Researcher: The binder covers a patch of helices, strands and loops on a type VI secretion protein from the Erythrobacter/Porphyrobacter group, where nonpolar side chains lie among acidic ones.

The target sequence is MPADALTRTMIDAAGLDHPAIFGKLPGHGDFISRGLSGDLRSVIDHWLSDWLAAARADRAETFESDYEVAAPWLFEGANVTAVLLPSMDAVGRRFPLLVLTAPDRMTQSVYDAMVEALLEGTSADDLRGALAALAASAPQSGRKPRWFLPDGAEQLLPMPDSVGSWPSVEGCFV

The starting minibinder is SEEKIKEILEIIEEIKKYKDKNALNKMLYNAVLFLLPKIFGESALESTLKFVKKVLKKVKEENQ

Modeller: The binder meets that patch with its second and third helices. Every structure and outcome here is a computed prediction, not a measurement. Each trial is compared with the parent, the best design up to that point.

Researcher: Take K26G+F34K. In the binder's second helix, Lys26 rests against target Glu68, and Phe34 against Ala70, Ala71, Pro72, Pro150 and Val174. Does predicted binding drop?

Modeller: Yes, it drops, and the parent stays. The variant has no reliable placement on the target. Lysine may suit that nonpolar site poorly, and glycine can loosen a helix, but neither substitution can be blamed separately.

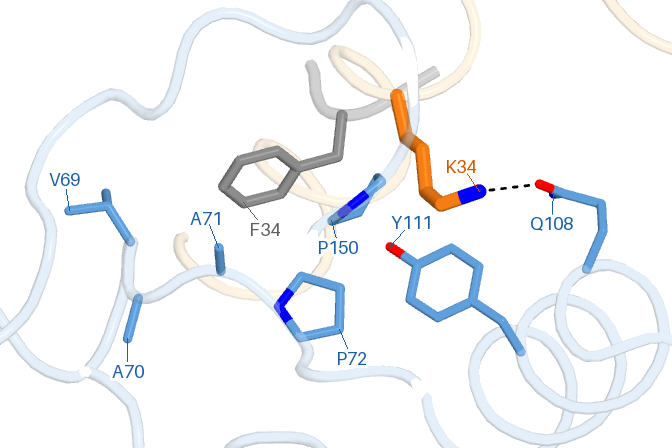
F34K near target Ala70, Ala71, Pro72 and Pro150, with the old side chain gray, the new one orange and target residues blue. Only one of the repeated predictions is pictured each time, with dashes for its possible hydrogen bonds; the text counts only contacts that most of the models share.

Researcher: Is K38M likely to strengthen binding? Binder Lys38, further along that helix, touches target Gln108.

Modeller: Yes, the predicted gain is large, and this becomes the parent. Met38 keeps Gln108 and reaches target Tyr111 and Pro150. Binder Leu28, Leu35 and Pro37 also pick up contacts with Leu118, Tyr111 and Pro150, respectively. An uncharged chain probably nestles against those rings without the cost of burying a charge.

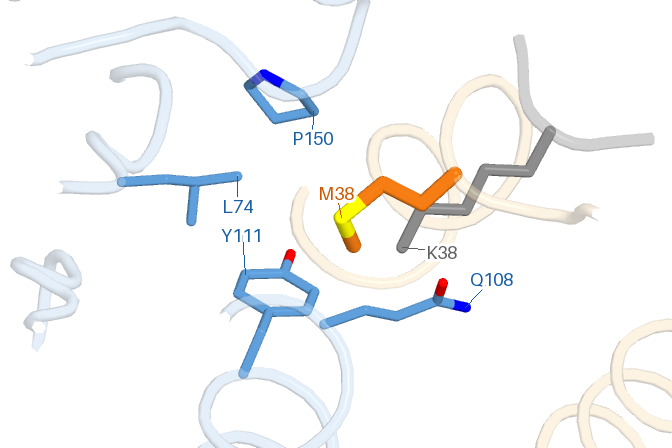
K38M with target Leu74, Gln108, Tyr111 and Pro150.

Researcher: Binder Phe34 now lies against target Ala71, Pro72 and Pro150. Would you expect F34Y to help engagement?

Modeller: No, predicted engagement seems unaffected, so Phe34 stays. Tyrosine keeps those contacts, touches Ala70 and hydrogen-bonds to the backbone of target Val69. That bond may only repay the cost of taking the hydroxyl out of water.

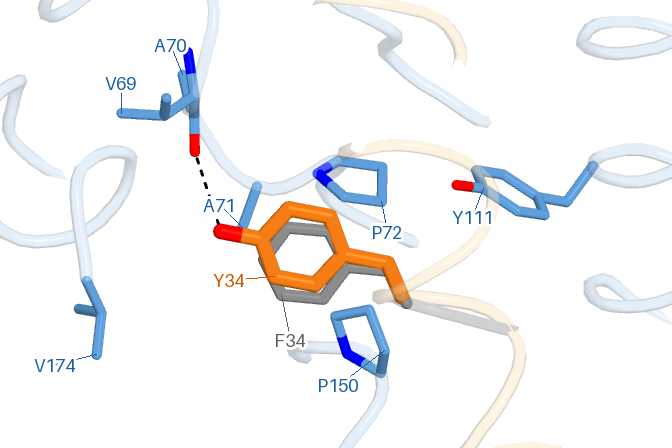
F34Y with target Val69, Ala70, Ala71, Pro72 and Pro150.

Researcher: Consider F51R+E62D, in the third helix. Binder Phe51 sits on target Val115 and Glu116, while Glu62 has no lasting contact. Does modelled binding fall?

Modeller: No, it climbs, and both substitutions are carried forward. Arg51 keeps the old contacts and forms salt bridges with target Asp112 and Glu116, while Asp62 stays off the interface. Binder Phe34 also reaches Tyr111, and Met38 reaches Leu74. Charge pairing is a plausible cause, though the two substitutions are not separated.

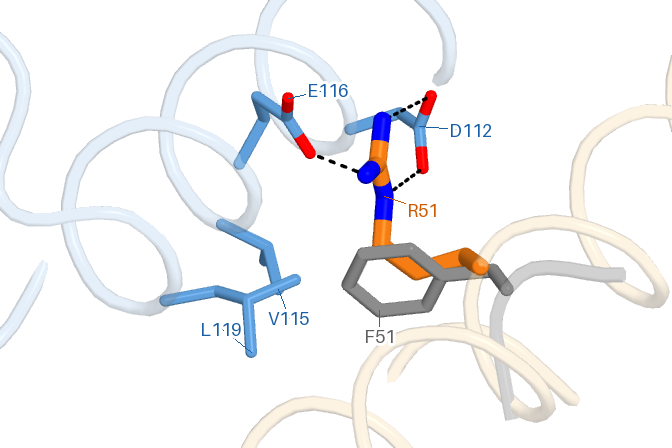
F51R with target Asp112, Val115, Glu116 and Leu119.

Researcher: Binder Leu35, in the second helix, touches target Tyr111. Is L35M likely to tighten binding?

Modeller: Yes, it is predicted to, and Met35 joins the parent. It spans target Tyr111, Asp112 and Val115, and binder Ser47 gains a hydrogen bond to Gln108. The longer, unbranched chain probably follows this surface more closely.

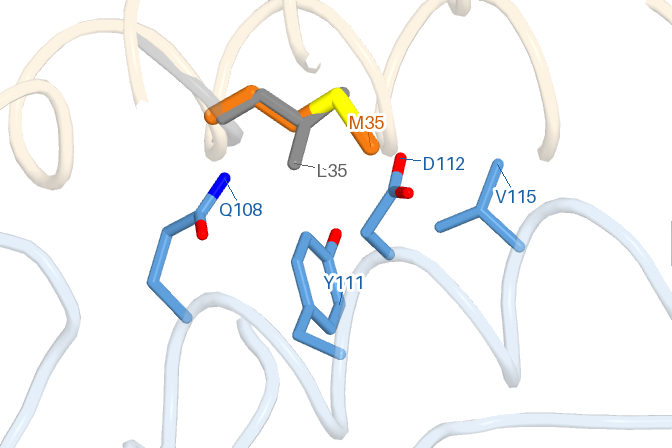
L35M with target Gln108, Tyr111, Asp112 and Val115.

Researcher: Would you expect A23P+M27I to help? Early in the second helix, binder Ala23 only grazes target Glu68, Met88 and Arg94, while Met27 lies on Pro86, Ser87 and Met88.

Modeller: No, computed engagement is about the same, and the parent stays. Pro23 settles against Met88 and Arg94, while Ile27 keeps Ser87 and Met88 and trades Pro86 for Glu68. This looks like an exchange of comparable contacts.

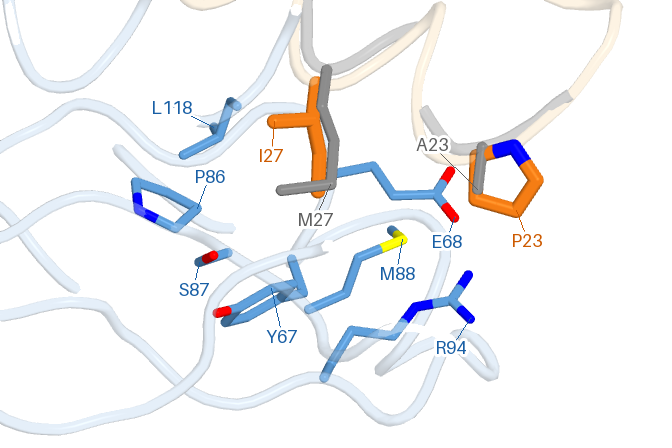
A23P+M27I with target Glu68, Pro86, Ser87, Met88 and Arg94.

Researcher: Judge M35F, given that binder Met35 covers target Tyr111, Asp112 and Val115. Does predicted binding drop?

Modeller: Yes, steeply, so Met35 stays. Phenylalanine keeps Tyr111 and Val115 but loses Asp112, and the bond from binder Ser47 to Gln108 disappears. New contacts appear from binder Ala23, Lys26 and Met27 to target Glu68, Val69 and Tyr67. The rigid ring may shift the binder where methionine can bend to fit.

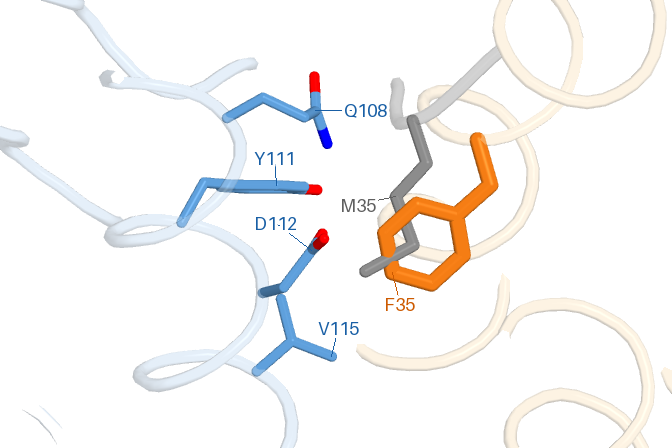
M35F with target Gln108, Tyr111, Asp112 and Val115.

Researcher: Is A23P alone likely to strengthen binding? Binder Ala23 just brushes target Glu68, Met88 and Arg94.

Modeller: No, it is probably neutral, and it is not kept. Pro23 rests on Met88, but this position seems too peripheral for that to matter.

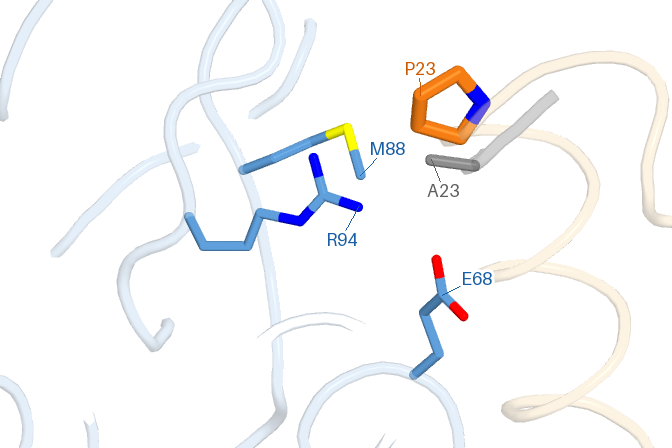
A23P with target Glu68, Met88 and Arg94.

Researcher: Binder Lys26 lies against target Glu68 and forms a salt bridge with it. Would you expect K26R to improve engagement?

Modeller: No, the prediction hardly moves, so lysine stays. Arginine preserves both the packing and the bridge, but also comes near the like charge of target Arg94. Either basic residue seems to serve.

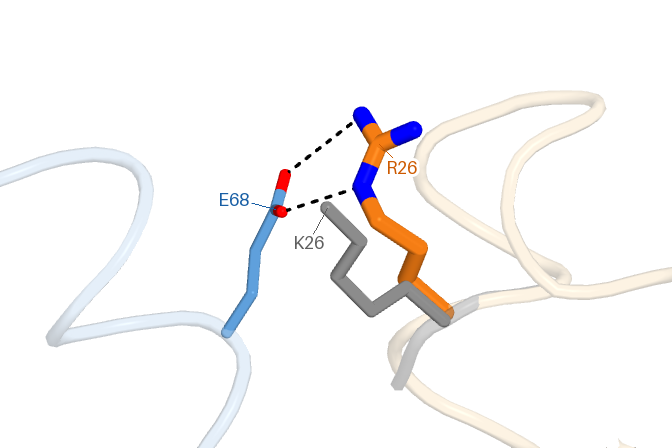
K26R with target Glu68.

Researcher: Judge F34Y on the present parent, where binder Phe34 touches target Ala70, Ala71, Pro72, Pro150 and Cys172. Does computed binding fall?

Modeller: No, it holds steady, and the parent is unchanged. Tyr34 again bonds to the Val69 backbone, but it loses Cys172, and binder Asn30 loses its hydrogen bond to the backbone of target Ala70. Gains and losses may cancel.

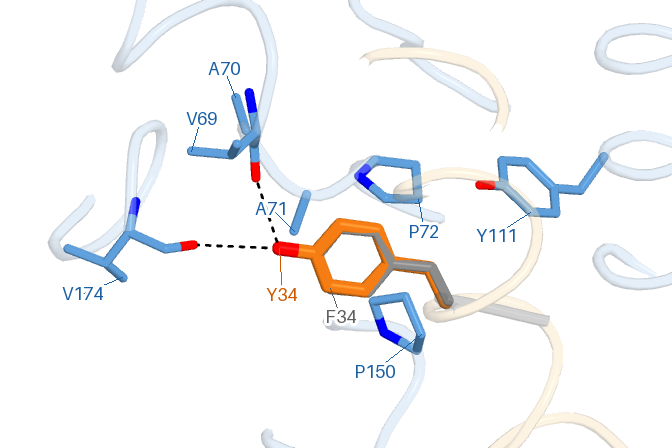
F34Y with target Val69, Ala70, Ala71, Pro72 and Pro150.

Researcher: Is the combination A23P+F34Y likely to strengthen binding? Binder Ala23 skims target Glu68, Met88 and Arg94, and Phe34 occupies the same loop site.

Modeller: No, it is probably neutral too, and neither is kept. Pro23 makes only glancing contact, while Tyr34 bonds to the Val69 backbone and gives up Cys172. The substitutions show no sign of cooperating.

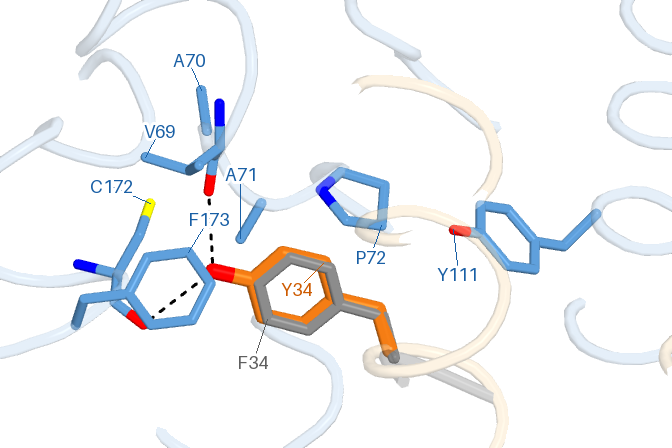
F34Y, from A23P+F34Y, with target Val69, Ala70, Ala71, Pro72 and Cys172.

Researcher: Binder Leu28, in the second helix, sits against target Leu118 and Leu119. Would you expect L28E to help?

Modeller: No, it should hinder engagement severely, so Leu28 stays. No dependable bound arrangement is predicted. The likely problem is a carboxylate pressed against leucines, which offer nothing to replace the water it gives up.

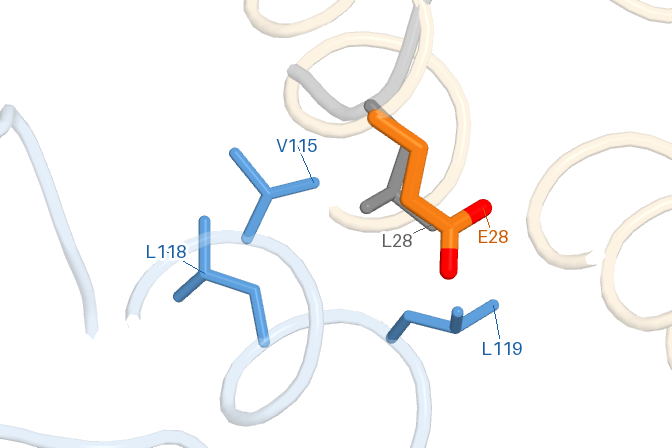
L28E, laid onto the parent's pose, with target Val115, Leu118 and Leu119.

Researcher: Take T48Y+K54H, in the third helix. Binder Thr48 grazes target Gln108, while Lys54 forms a salt bridge with Glu116 and touches Leu119. Does predicted binding drop?

Modeller: Yes, it drops, and the parent stays. Tyr48 finds no stable contact. His54 keeps Leu119 but swaps the bridge for packing and a hydrogen bond with Glu120. Binder Ala23 gains contact with Glu68, but Asn30 and Ser47 lose their bonds to Ala70 and Gln108, and Arg51 leaves Val115. These scattered losses may explain the drop, though either substitution could cause them.

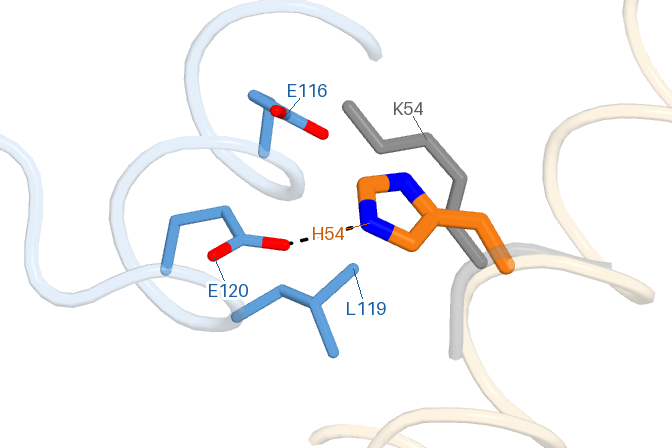
K54H, from T48Y+K54H, with target Glu116, Leu119 and Glu120.

Researcher: Is L28I+K54G likely to strengthen binding? Binder Leu28 touches target Leu118 and Leu119, and Lys54 touches Leu119 while pairing with Glu116.

Modeller: No, it is probably neutral, and it is not carried forward. Ile28 keeps both leucines, while Gly54 loses the bridge and scarcely reaches Leu119. Binder Leu24, Met27 and Lys58 gain contacts with target Pro26, Tyr67 and Glu120, while Ala31 and Arg51 lose Val115. The Lys54 bridge seems dispensable here, so its loss alone may not explain the previous trial.

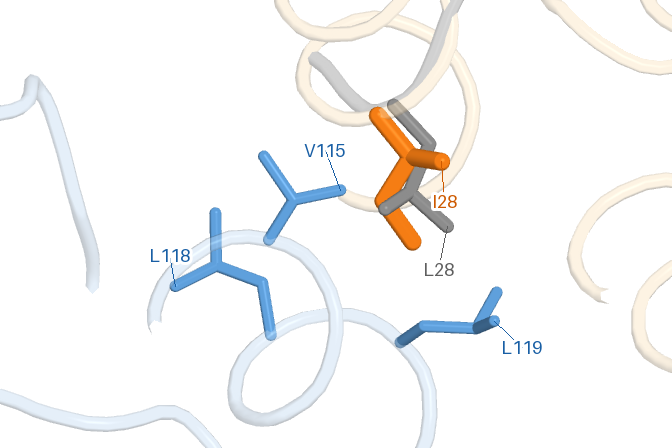
L28I, from L28I+K54G, with target Val115, Leu118 and Leu119.

Researcher: Binder Arg51 bridges to target Asp112 and Glu116 and lies on Val115. Would you expect R51E to help engagement?

Modeller: No, it should hinder it, so Arg51 stays. Glu51 loses the bridges and sits near the like charge of Glu116. Binder Met35, Met38 and Ser47 also lose their contacts with Asp112, Leu74 and Gln108. Repulsion probably contributes, which fits a preference for positive charge here.

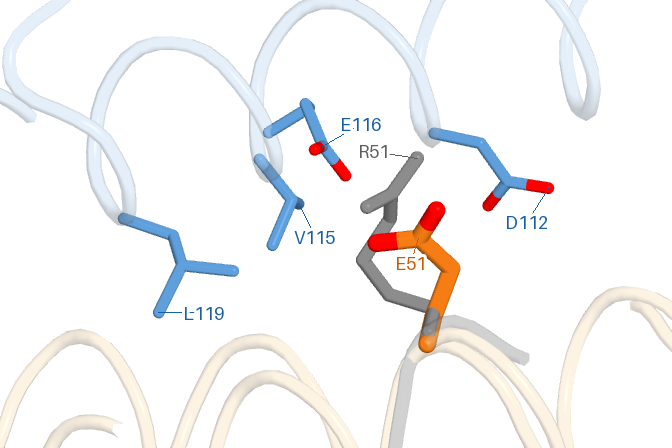
R51E with target Asp112, Val115, Glu116 and Leu119.

Researcher: Judge S47E, where binder Ser47, in the third helix, hydrogen-bonds to target Gln108. Does modelled binding fall?

Modeller: Yes, it falls, and serine stays. Glu47 loses that bond and brings a negative charge near target Asp112. Both effects probably count against it.

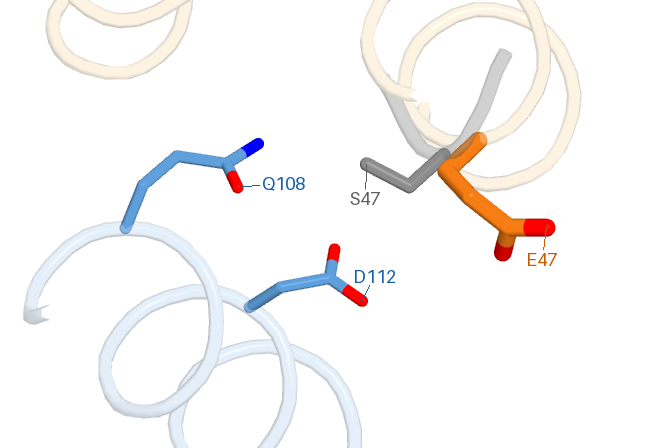
S47E with target Gln108 and Asp112.

Researcher: Which design is best overall?

Modeller: The one carrying L35M+K38M+F51R+E62D. It is predicted to bind far better than the start, and its modelled interface is confident.

Its sequence is SEEKIKEILEIIEEIKKYKDKNALNKMLYNAVLFMLPMIFGESALESTLKRVKKVLKKVKEDNQ

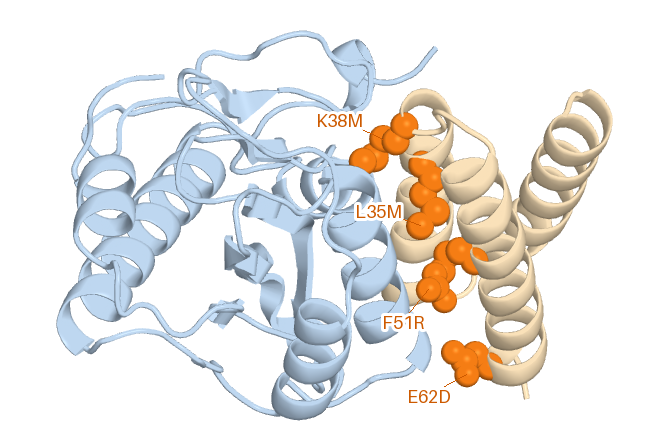
The final complex, with the target pale blue, the binder pale orange and side chains that differ from the start as orange spheres.

Researcher: What does this target want from a binder?

Modeller: The predictions favor a nonpolar core along the second helix. That means flexible methionines at binder positions 35 and 38 around target Tyr111, leucine or perhaps isoleucine at 28 against Leu118 and Leu119, and phenylalanine or tyrosine at 34 by Pro72 and Pro150.

Around that core, they favor arginine at binder position 51 facing target Asp112 and Glu116, serine at 47 bonding to Gln108, and lysine or arginine at 26 beside Glu68. Binder Asn30 and Ala31 also supply hydrogen bonds, to the Val69 and Ala70 backbone and to Tyr111, though neither is varied. Positions 23, 27 and 54 appear more tolerant, the latter two judged only from paired substitutions.

The predictions argue against charge at binder positions 28 and 38, a bulky ring at 35, and acidic side chains at 47 or 51, where the target is already negative.